A small, polar serine sits among the valines and threonines of a β-sheet in the target, a RidA family protein from Micromonospora craniellae. A 68-residue minibinder covers this site, pairing its second strand with the sheet's edge and laying its second helix across the face. All structures and binding effects described here are computed, and none has been measured.

Target sequence: MGYSRGIRVGNQIFVAGTTAIDANGKACAEDVGAQTDYVIRKIQATLRQLGGELHHVVSTVTHLTDLSYFDDYARMFQKYFGDITPVNTTVQAPLLRPDLLVEITATAVLVQSSDFTSSSTS

Starting binder: GRRVEVFYVDEENEDEVLERVRRALRETGADVFVIVRGLESLAEALEFARRFQRRAQEIAEEVRREAQ

The predicted pose of the binder on its target:
């Protein structure tokens, strides 16, 4: 899975398109619900490395390889984002590997930047 | 209790869908899903999805500021 999958610019964090590829280079599961769970956990980890949390996510773009997967994808998405209410745009699109069913790109906005003053050592 | 709001968007109804998104976020606090439809090519659908997402993000940020 290469190097950094996200960047921070000021109070915004951009998490690049994230799929369910595991440490072995394979999709973590065959079903879209399990893939969505894994994708969101990866996004959460990236956000935390950059000083954010899932509740900072304001919008996502989701590529689903088949729109018939929408209900299972959305149900899993709600488990993570239920009180956060991002706007989620879904489009049907192929992914680079046939075993990957879902890809999510996320944008987070940090409000109340006072958290940065506590991380300064000078 | 969480609601799901699902809207279908294309180039002809984009502004209408954005206003429905704004209302859903303000009034219900629902998870809002927008599905891109009606575009004949993948490239057009992806470009439209990116443009739409930027406009929808602006709305989500506005609504969050109003709630503070």
């Amino acid at each position: 899975m290469g190097y950094s999958r996200g960047i921070r610019v000021g109070n915004q964090i951009f998490v690049a398109g994230t799929t369910a590829i595991d440490a072995n280079g394979k999709a973590c599961a065959e079903d879209v619900g399990a893939q969505t769970d894994y994708v969101i956990r990866k996004i959460q980890a990236t956000l935390r490395q950059l000083g954010g949390e899932l509740h900072h996510v304001v919008s996502t773009v989701t590529h689903l390889t088949d729109l018939s997967y929408f209900d299972d994808y959305a149900r899993m998405f709600q488990k993570y984002f239920g009180d956060i209410t991002p706007v989620n745009t879904t489009v049907q699109a192929p992914l680079l590997r046939p075993d990957l069913l879902v890809e999510i790109t996320a944008t987070a906005v940090l409000v109340q930047s006072s958290d940065f003053t506590s991380s300064s050592t000078s | 209790g969480r609601r799901v709001e699902v809207f279908y968007v294309d180039e002809e109804n984009e502004d209408e869908v954005l206003e429905r998104v704004r209302r859903a976020l303000r009034e219900t606090g629902a998870d809002v899903f927008v599905i891109v439809r009606g575009l004949e090519s993948l490239a057009e659908a992806l470009e439209f999805a990116r443009r739409f997402q930027r406009r929808a993000q602006e709305i989500a940020e506005e609504v969050r500021r109003e709630a503070q």

Each candidate is compared with the parent, the best design so far, and its changes are kept only if it becomes the new parent.

## Positions 3 and 53

What does Arg3→Pro/Gln53→Arg do to the binder? Predicted binding is greatly reduced, and no reliable complex emerges. In the parent, loop residue Arg3 only grazes target Gln78, while Gln53, on the second helix, hydrogen-bonds to target Ser59 and rests against Val61. Arginine may be too long there, or proline may distort the loop.

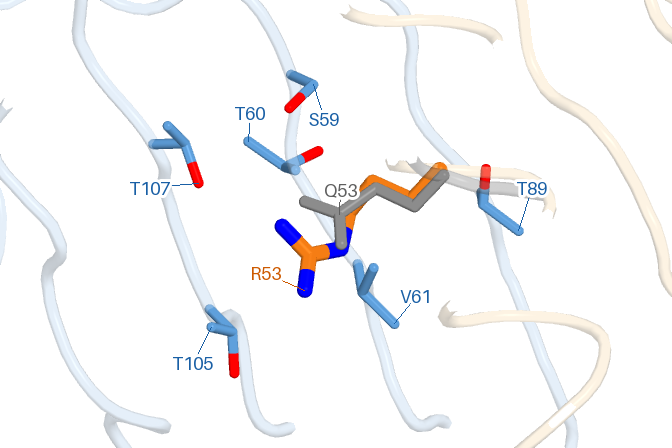
Gln53→Arg overlaid on the parent's pose near target Ser59 and Val61, with the old side chain gray, the new one orange and target residues blue. The close-ups each come from a single predicted structure, whose polar contacts are dashed; a bond that most other predictions lack is treated as absent in the text.

## Positions 33 and 57

How does Phe33→Leu/Gln57→Glu fare? It is far less likely to bind, by the model, which cannot place it with confidence. The parent's Phe33, on the pairing strand, nestles among target Phe70, Tyr73, Ala74 and Phe77, a space leucine may underfill. Glutamate also puts a charge where binder Gln57 hydrogen-bonds to target Ser59. Either could be responsible.

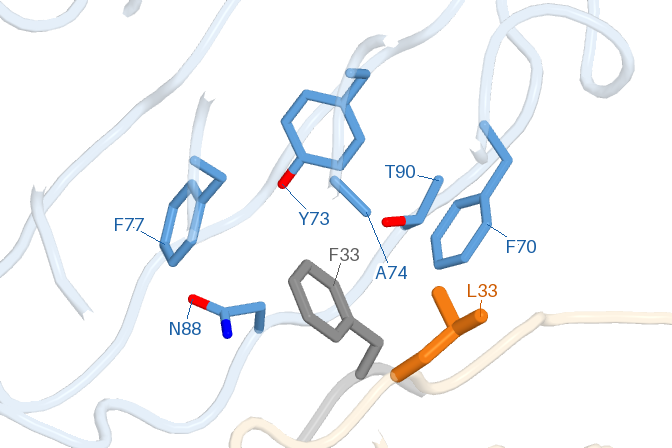
Phe33→Leu overlaid on the parent's pose, with target Phe70, Tyr73, Ala74 and Phe77.

## Positions 35 and 53

What follows from Ile35→Asp/Gln53→Tyr? The result is a large predicted loss, with no dependable pose. Binder Ile35 lies against target Leu67 and Phe70, an oily patch where a carboxylate would probably be costly to bury. Tyrosine may also crowd target Ser59.

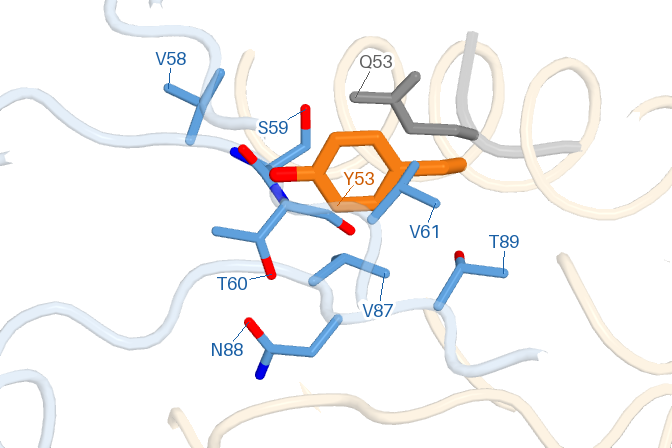
Gln53→Tyr overlaid on the parent's pose, with target Ser59, Val61 and Thr89.

## Position 25

What about Leu25→Tyr alone? Predicted binding falls sharply, and the binder's placement becomes uncertain. Leu25 reaches from the first helix to target Val87. A rigid, larger ring plausibly fits poorly, either against that valine or within the binder's own fold.

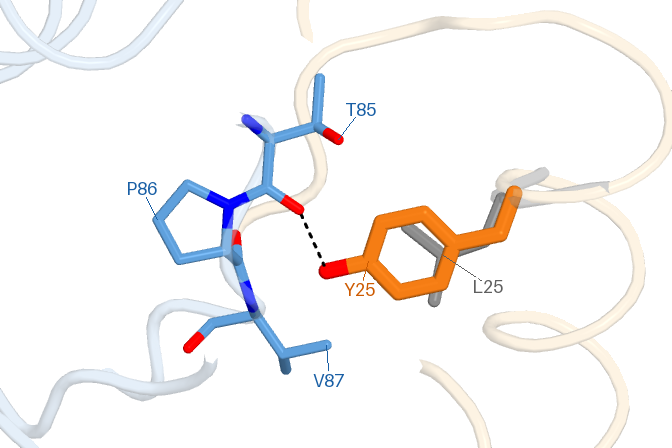
Leu25→Tyr near target Thr85, Pro86 and Val87.

## Positions 29 and 61

Where does Gly29→Lys/Glu61→Met lead? It brings a predicted gain and becomes the parent. Loop position 29 only brushes target Thr85, before and after. On the second helix, Glu61 touched target Val109, and methionine reaches Val58 as well. Binder Gln57 also gains a hydrogen bond to target Thr107. A nonpolar chain should suit these valines better than a charge, though neither change is tested alone.

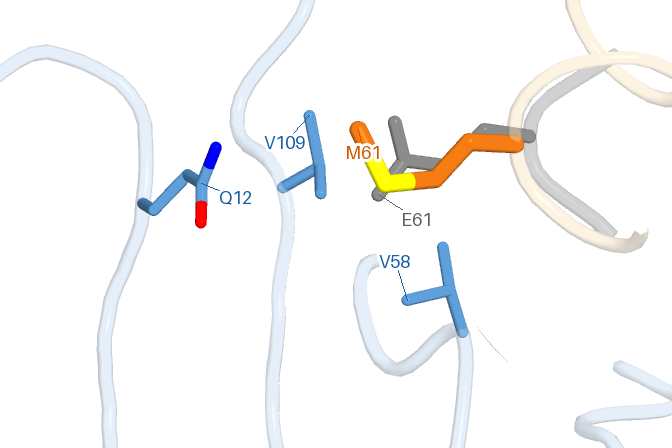
Glu61→Met with target Gln12, Val58 and Val109.

## Positions 29 and 56

How does Lys29→Pro/Ala56→Val compare? Predicted binding is reduced. Proline gives up the faint contact with target Thr85. Val56 meets target Val87 as alanine did, and binder Val32 now does too, but Gln57 no longer packs against target Ser59, nor Met61 against Val58. The branched valine may nudge the helix out of place, or proline may strain the loop.

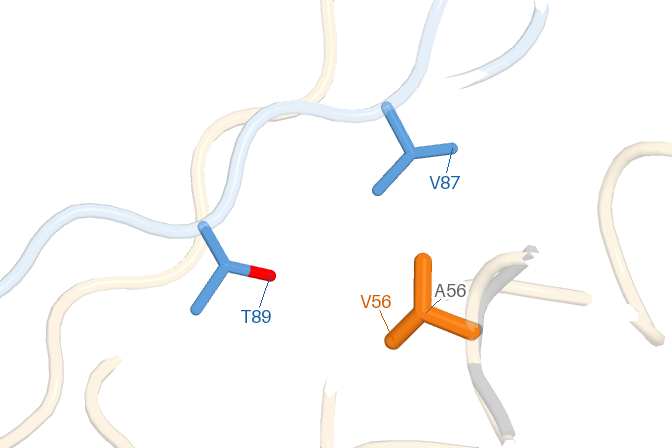
Ala56→Val beside target Val87 and Thr89.

## Positions 6 and 35

What is the effect of Val6→Leu/Ile35→Val? This candidate is less likely to bind, by the model. Position 6, on the first strand, still touches target Phe70, and position 35 still touches Leu67 and Phe70. The unchanged contacts leave the result unexplained.

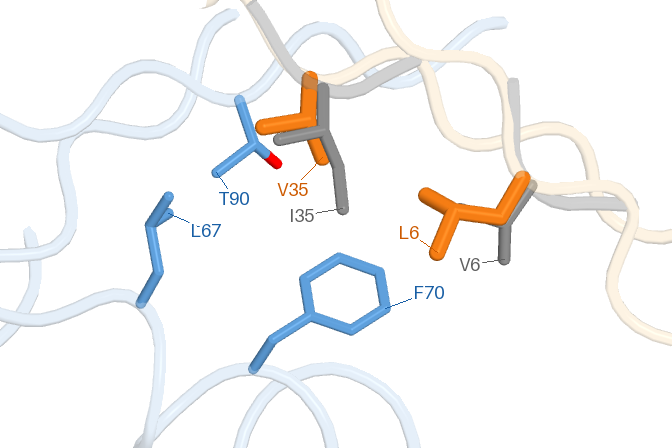
Ile35→Val and Val6→Leu with target Leu67, Phe70 and Thr90.

## Positions 29 and 53

What comes of Lys29→Arg/Gln53→Asp? Predicted binding is greatly improved, making this the new parent. Arginine, like lysine, only skims target Thr85. Aspartate keeps glutamine's hydrogen bond to target Ser59 and its contact with Val61. A short carboxylate may accept the serine's hydrogen bond especially well, but the contacts do not show why the pair gains, or which change matters.

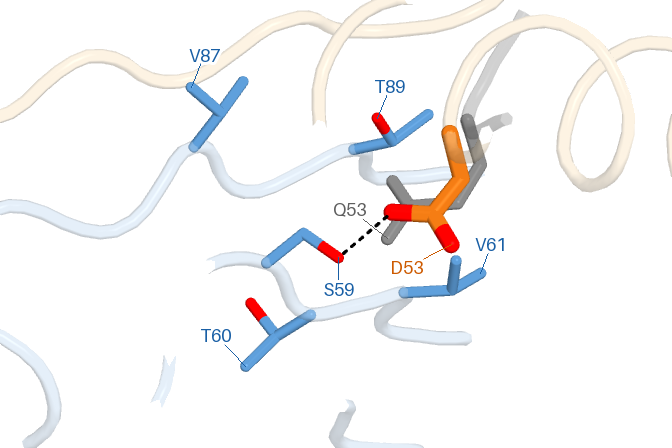
Gln53→Asp with target Ser59, Thr60 and Val61.

## Position 53

What happens with Asp53→Glu? The model gives a predicted loss. Glutamate retains the bond to target Ser59 and the contact with Val61, and additionally presses against the serine. Since the charge is the same, the extra methylene probably makes the fit more awkward.

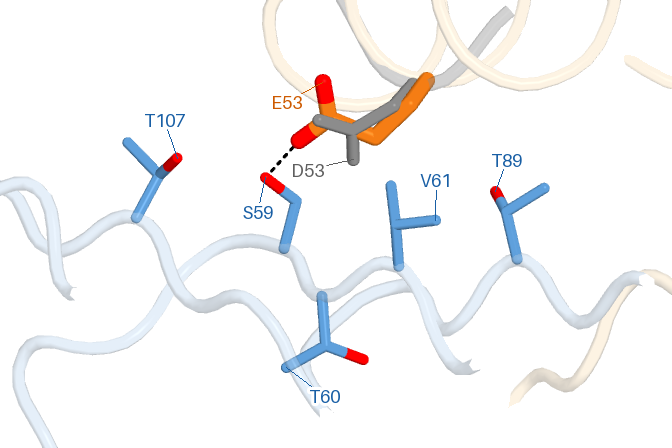
Asp53→Glu with target Ser59, Val61 and Thr107.

## Position 31

How does Asp31→Gln perform? It is more likely to bind, by the model, and takes over as parent. At the start of the pairing strand, aspartate hydrogen-bonded to target Gln78. Glutamine instead lies against target Phe77 and bonds to the backbone of Pro86. Binder Val4 picks up target Gln78, while binder Gln68 leaves Phe116. A longer, neutral side chain seems better suited to this partly aromatic corner.

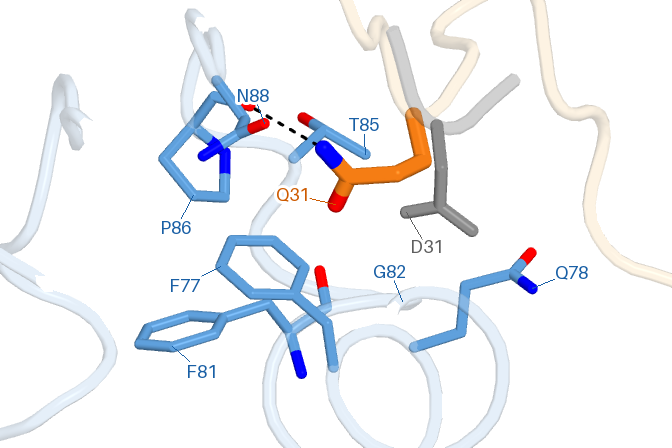
Asp31→Gln with target Phe77, Gln78 and Pro86.

## Positions 21 and 60

What does Val21→Ser/Ala60→Tyr bring? Predicted binding drops steeply, and no trustworthy pose remains. In the parent, Val21 on the first helix touches target Val87, and Ala60 on the second touches Val58. Serine removes nonpolar surface, while tyrosine adds bulk where only a methyl group sat. Either might unsettle the complex.

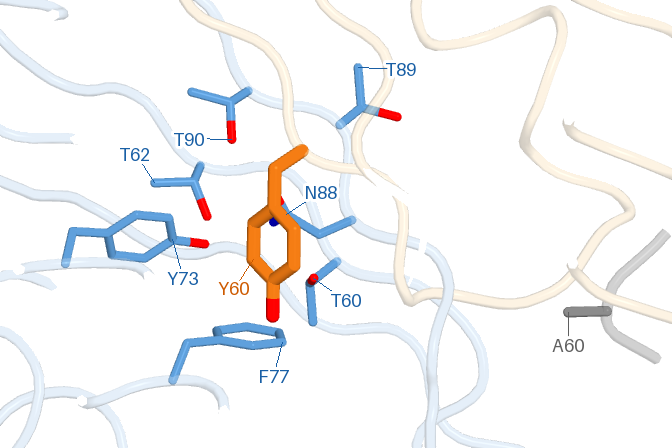
Ala60→Tyr overlaid on the parent's pose, with target Tyr73, Phe77 and Asn88.

## Positions 36 and 42

And Val36→Leu/Leu42→Phe? The pair yields a predicted loss. Leu36 keeps the backbone pairing with target Thr90 and the contact with Val91, and Phe42 covers target Ala93 and Pro94 as leucine did. Binder Ala49, however, loses target Val91, suggesting that added bulk props the helix away from the sheet.

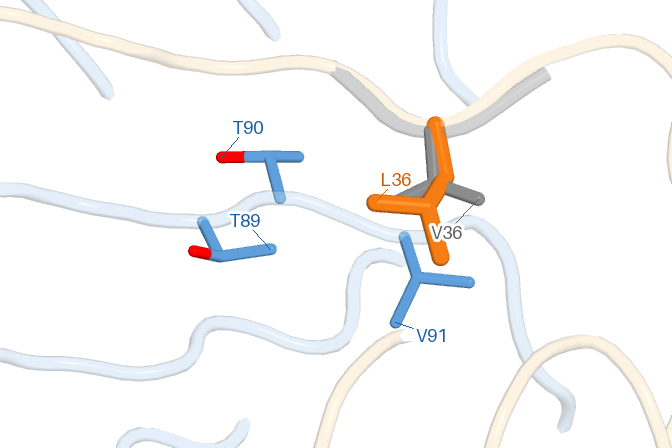
Val36→Leu along target Thr89, Thr90 and Val91.

## Positions 25 and 53

How does Leu25→Ala/Asp53→Leu turn out? It is much less likely to bind, by the model. Alanine no longer reaches target Val87, and Leu53 touches Val61 but cannot hydrogen-bond to Ser59. Binder Leu46 and Ala49 leave target Val91, and Ala60 takes over from Ala56 at Val87, as though the helix had shifted. New contacts from binder Gln31 to target Gln78 and Thr85 evidently do not compensate.

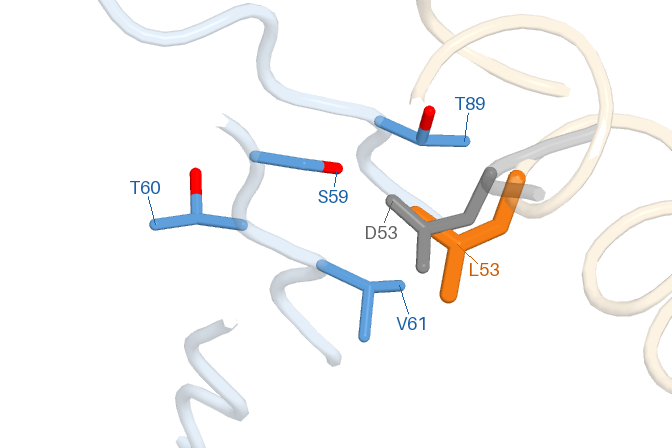
Asp53→Leu with target Ser59, Val61 and Thr89.

## Positions 33 and 53

What results from Phe33→Arg/Asp53→Gln? A large predicted loss follows, without a credible pose. Arginine brings a charge to the target's aromatic cluster of Phe70, Tyr73 and Phe77, where the binder's ring lay. Glutamine bonded to target Ser59 in earlier, well-placed designs, so suspicion falls more on arginine, though both may contribute.

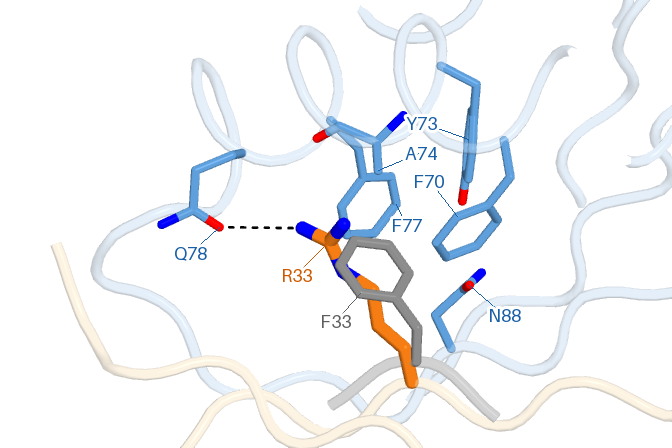
Phe33→Arg among target Phe70, Tyr73, Ala74 and Phe77.

## Position 52

What does Phe52→Asp do? Predicted binding is severely reduced, and the model finds no convincing complex. Phe52 extends from the second helix onto target Thr89. Swapping that ring for a small charged group probably removes nonpolar cover from the sheet and may weaken the binder's core.

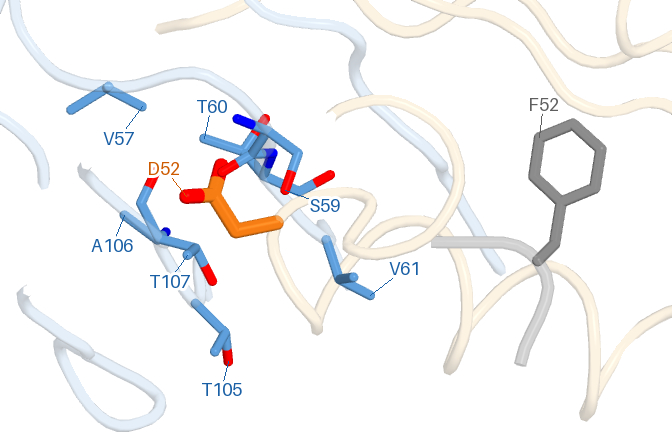
Phe52→Asp overlaid on the parent's pose, with target Ser59, Val61 and Thr107.

## Positions 31 and 35

How does Gln31→Leu/Ile35→Leu measure up? Predicted binding is essentially unchanged, so the parent stays. Leu31 cannot form the hydrogen bond to target Pro86, but spreads from Phe77 across Gln78, Phe81, Thr85 and Pro86. Leu35 keeps target Phe70 and trades Leu67 for Thr90. Both changes may be neutral, or their effects may cancel.

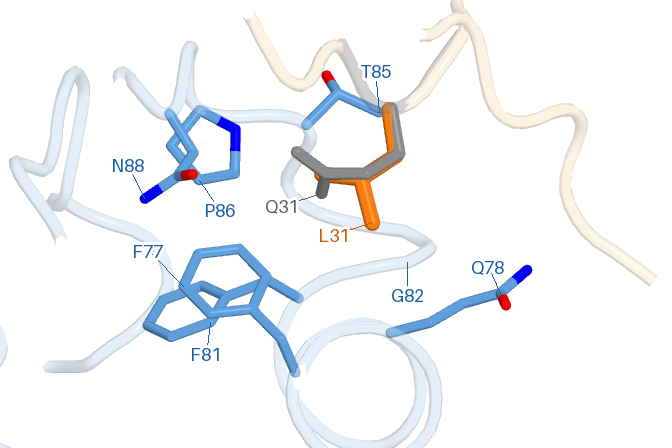
Gln31→Leu with target Phe77, Gln78, Phe81, Thr85 and Pro86.

## The resulting binder

The best design carries Gly29→Arg/Asp31→Gln/Gln53→Asp/Glu61→Met. By the model, it is far more likely to bind than the start, and its interface is predicted with confidence.

Final binder: GRRVEVFYVDEENEDEVLERVRRALRETRAQVFVIVRGLESLAEALEFARRFDRRAQEIAMEVRREAQ

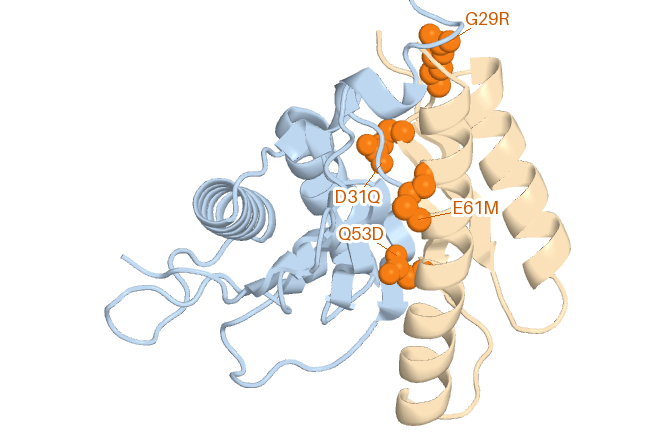
The whole final complex, with the target pale blue, the binder pale orange and side chains that differ from the start as orange spheres.

## What the target wants

The predictions favor a binder whose residues 32, 34 and 36 pair through their backbones with target Asn88 and Thr90. From that strand, Phe33 fills the target's aromatic cluster and a nonpolar residue at 35 covers Phe70. Binder Leu25 against target Val87 and Phe52 against Thr89 are worth keeping, since a single replacement at either gives a large predicted loss.

At target Ser59, the predictions favor a short hydrogen-bond acceptor, Asp53, with Gln57 alongside. The best design also places Met61 against target Val58 and Val109, and keeps Arg29, whose role is unclear. Binder position 31 does better with glutamine than aspartate, and leucine may also serve.

The predictions argue against a charge at binder position 52, a longer acid at 53 and tyrosine at 25. Paired changes suggest, less firmly, avoiding charges at 33 and 35 and extra bulk at 36, 42, 56 and 60.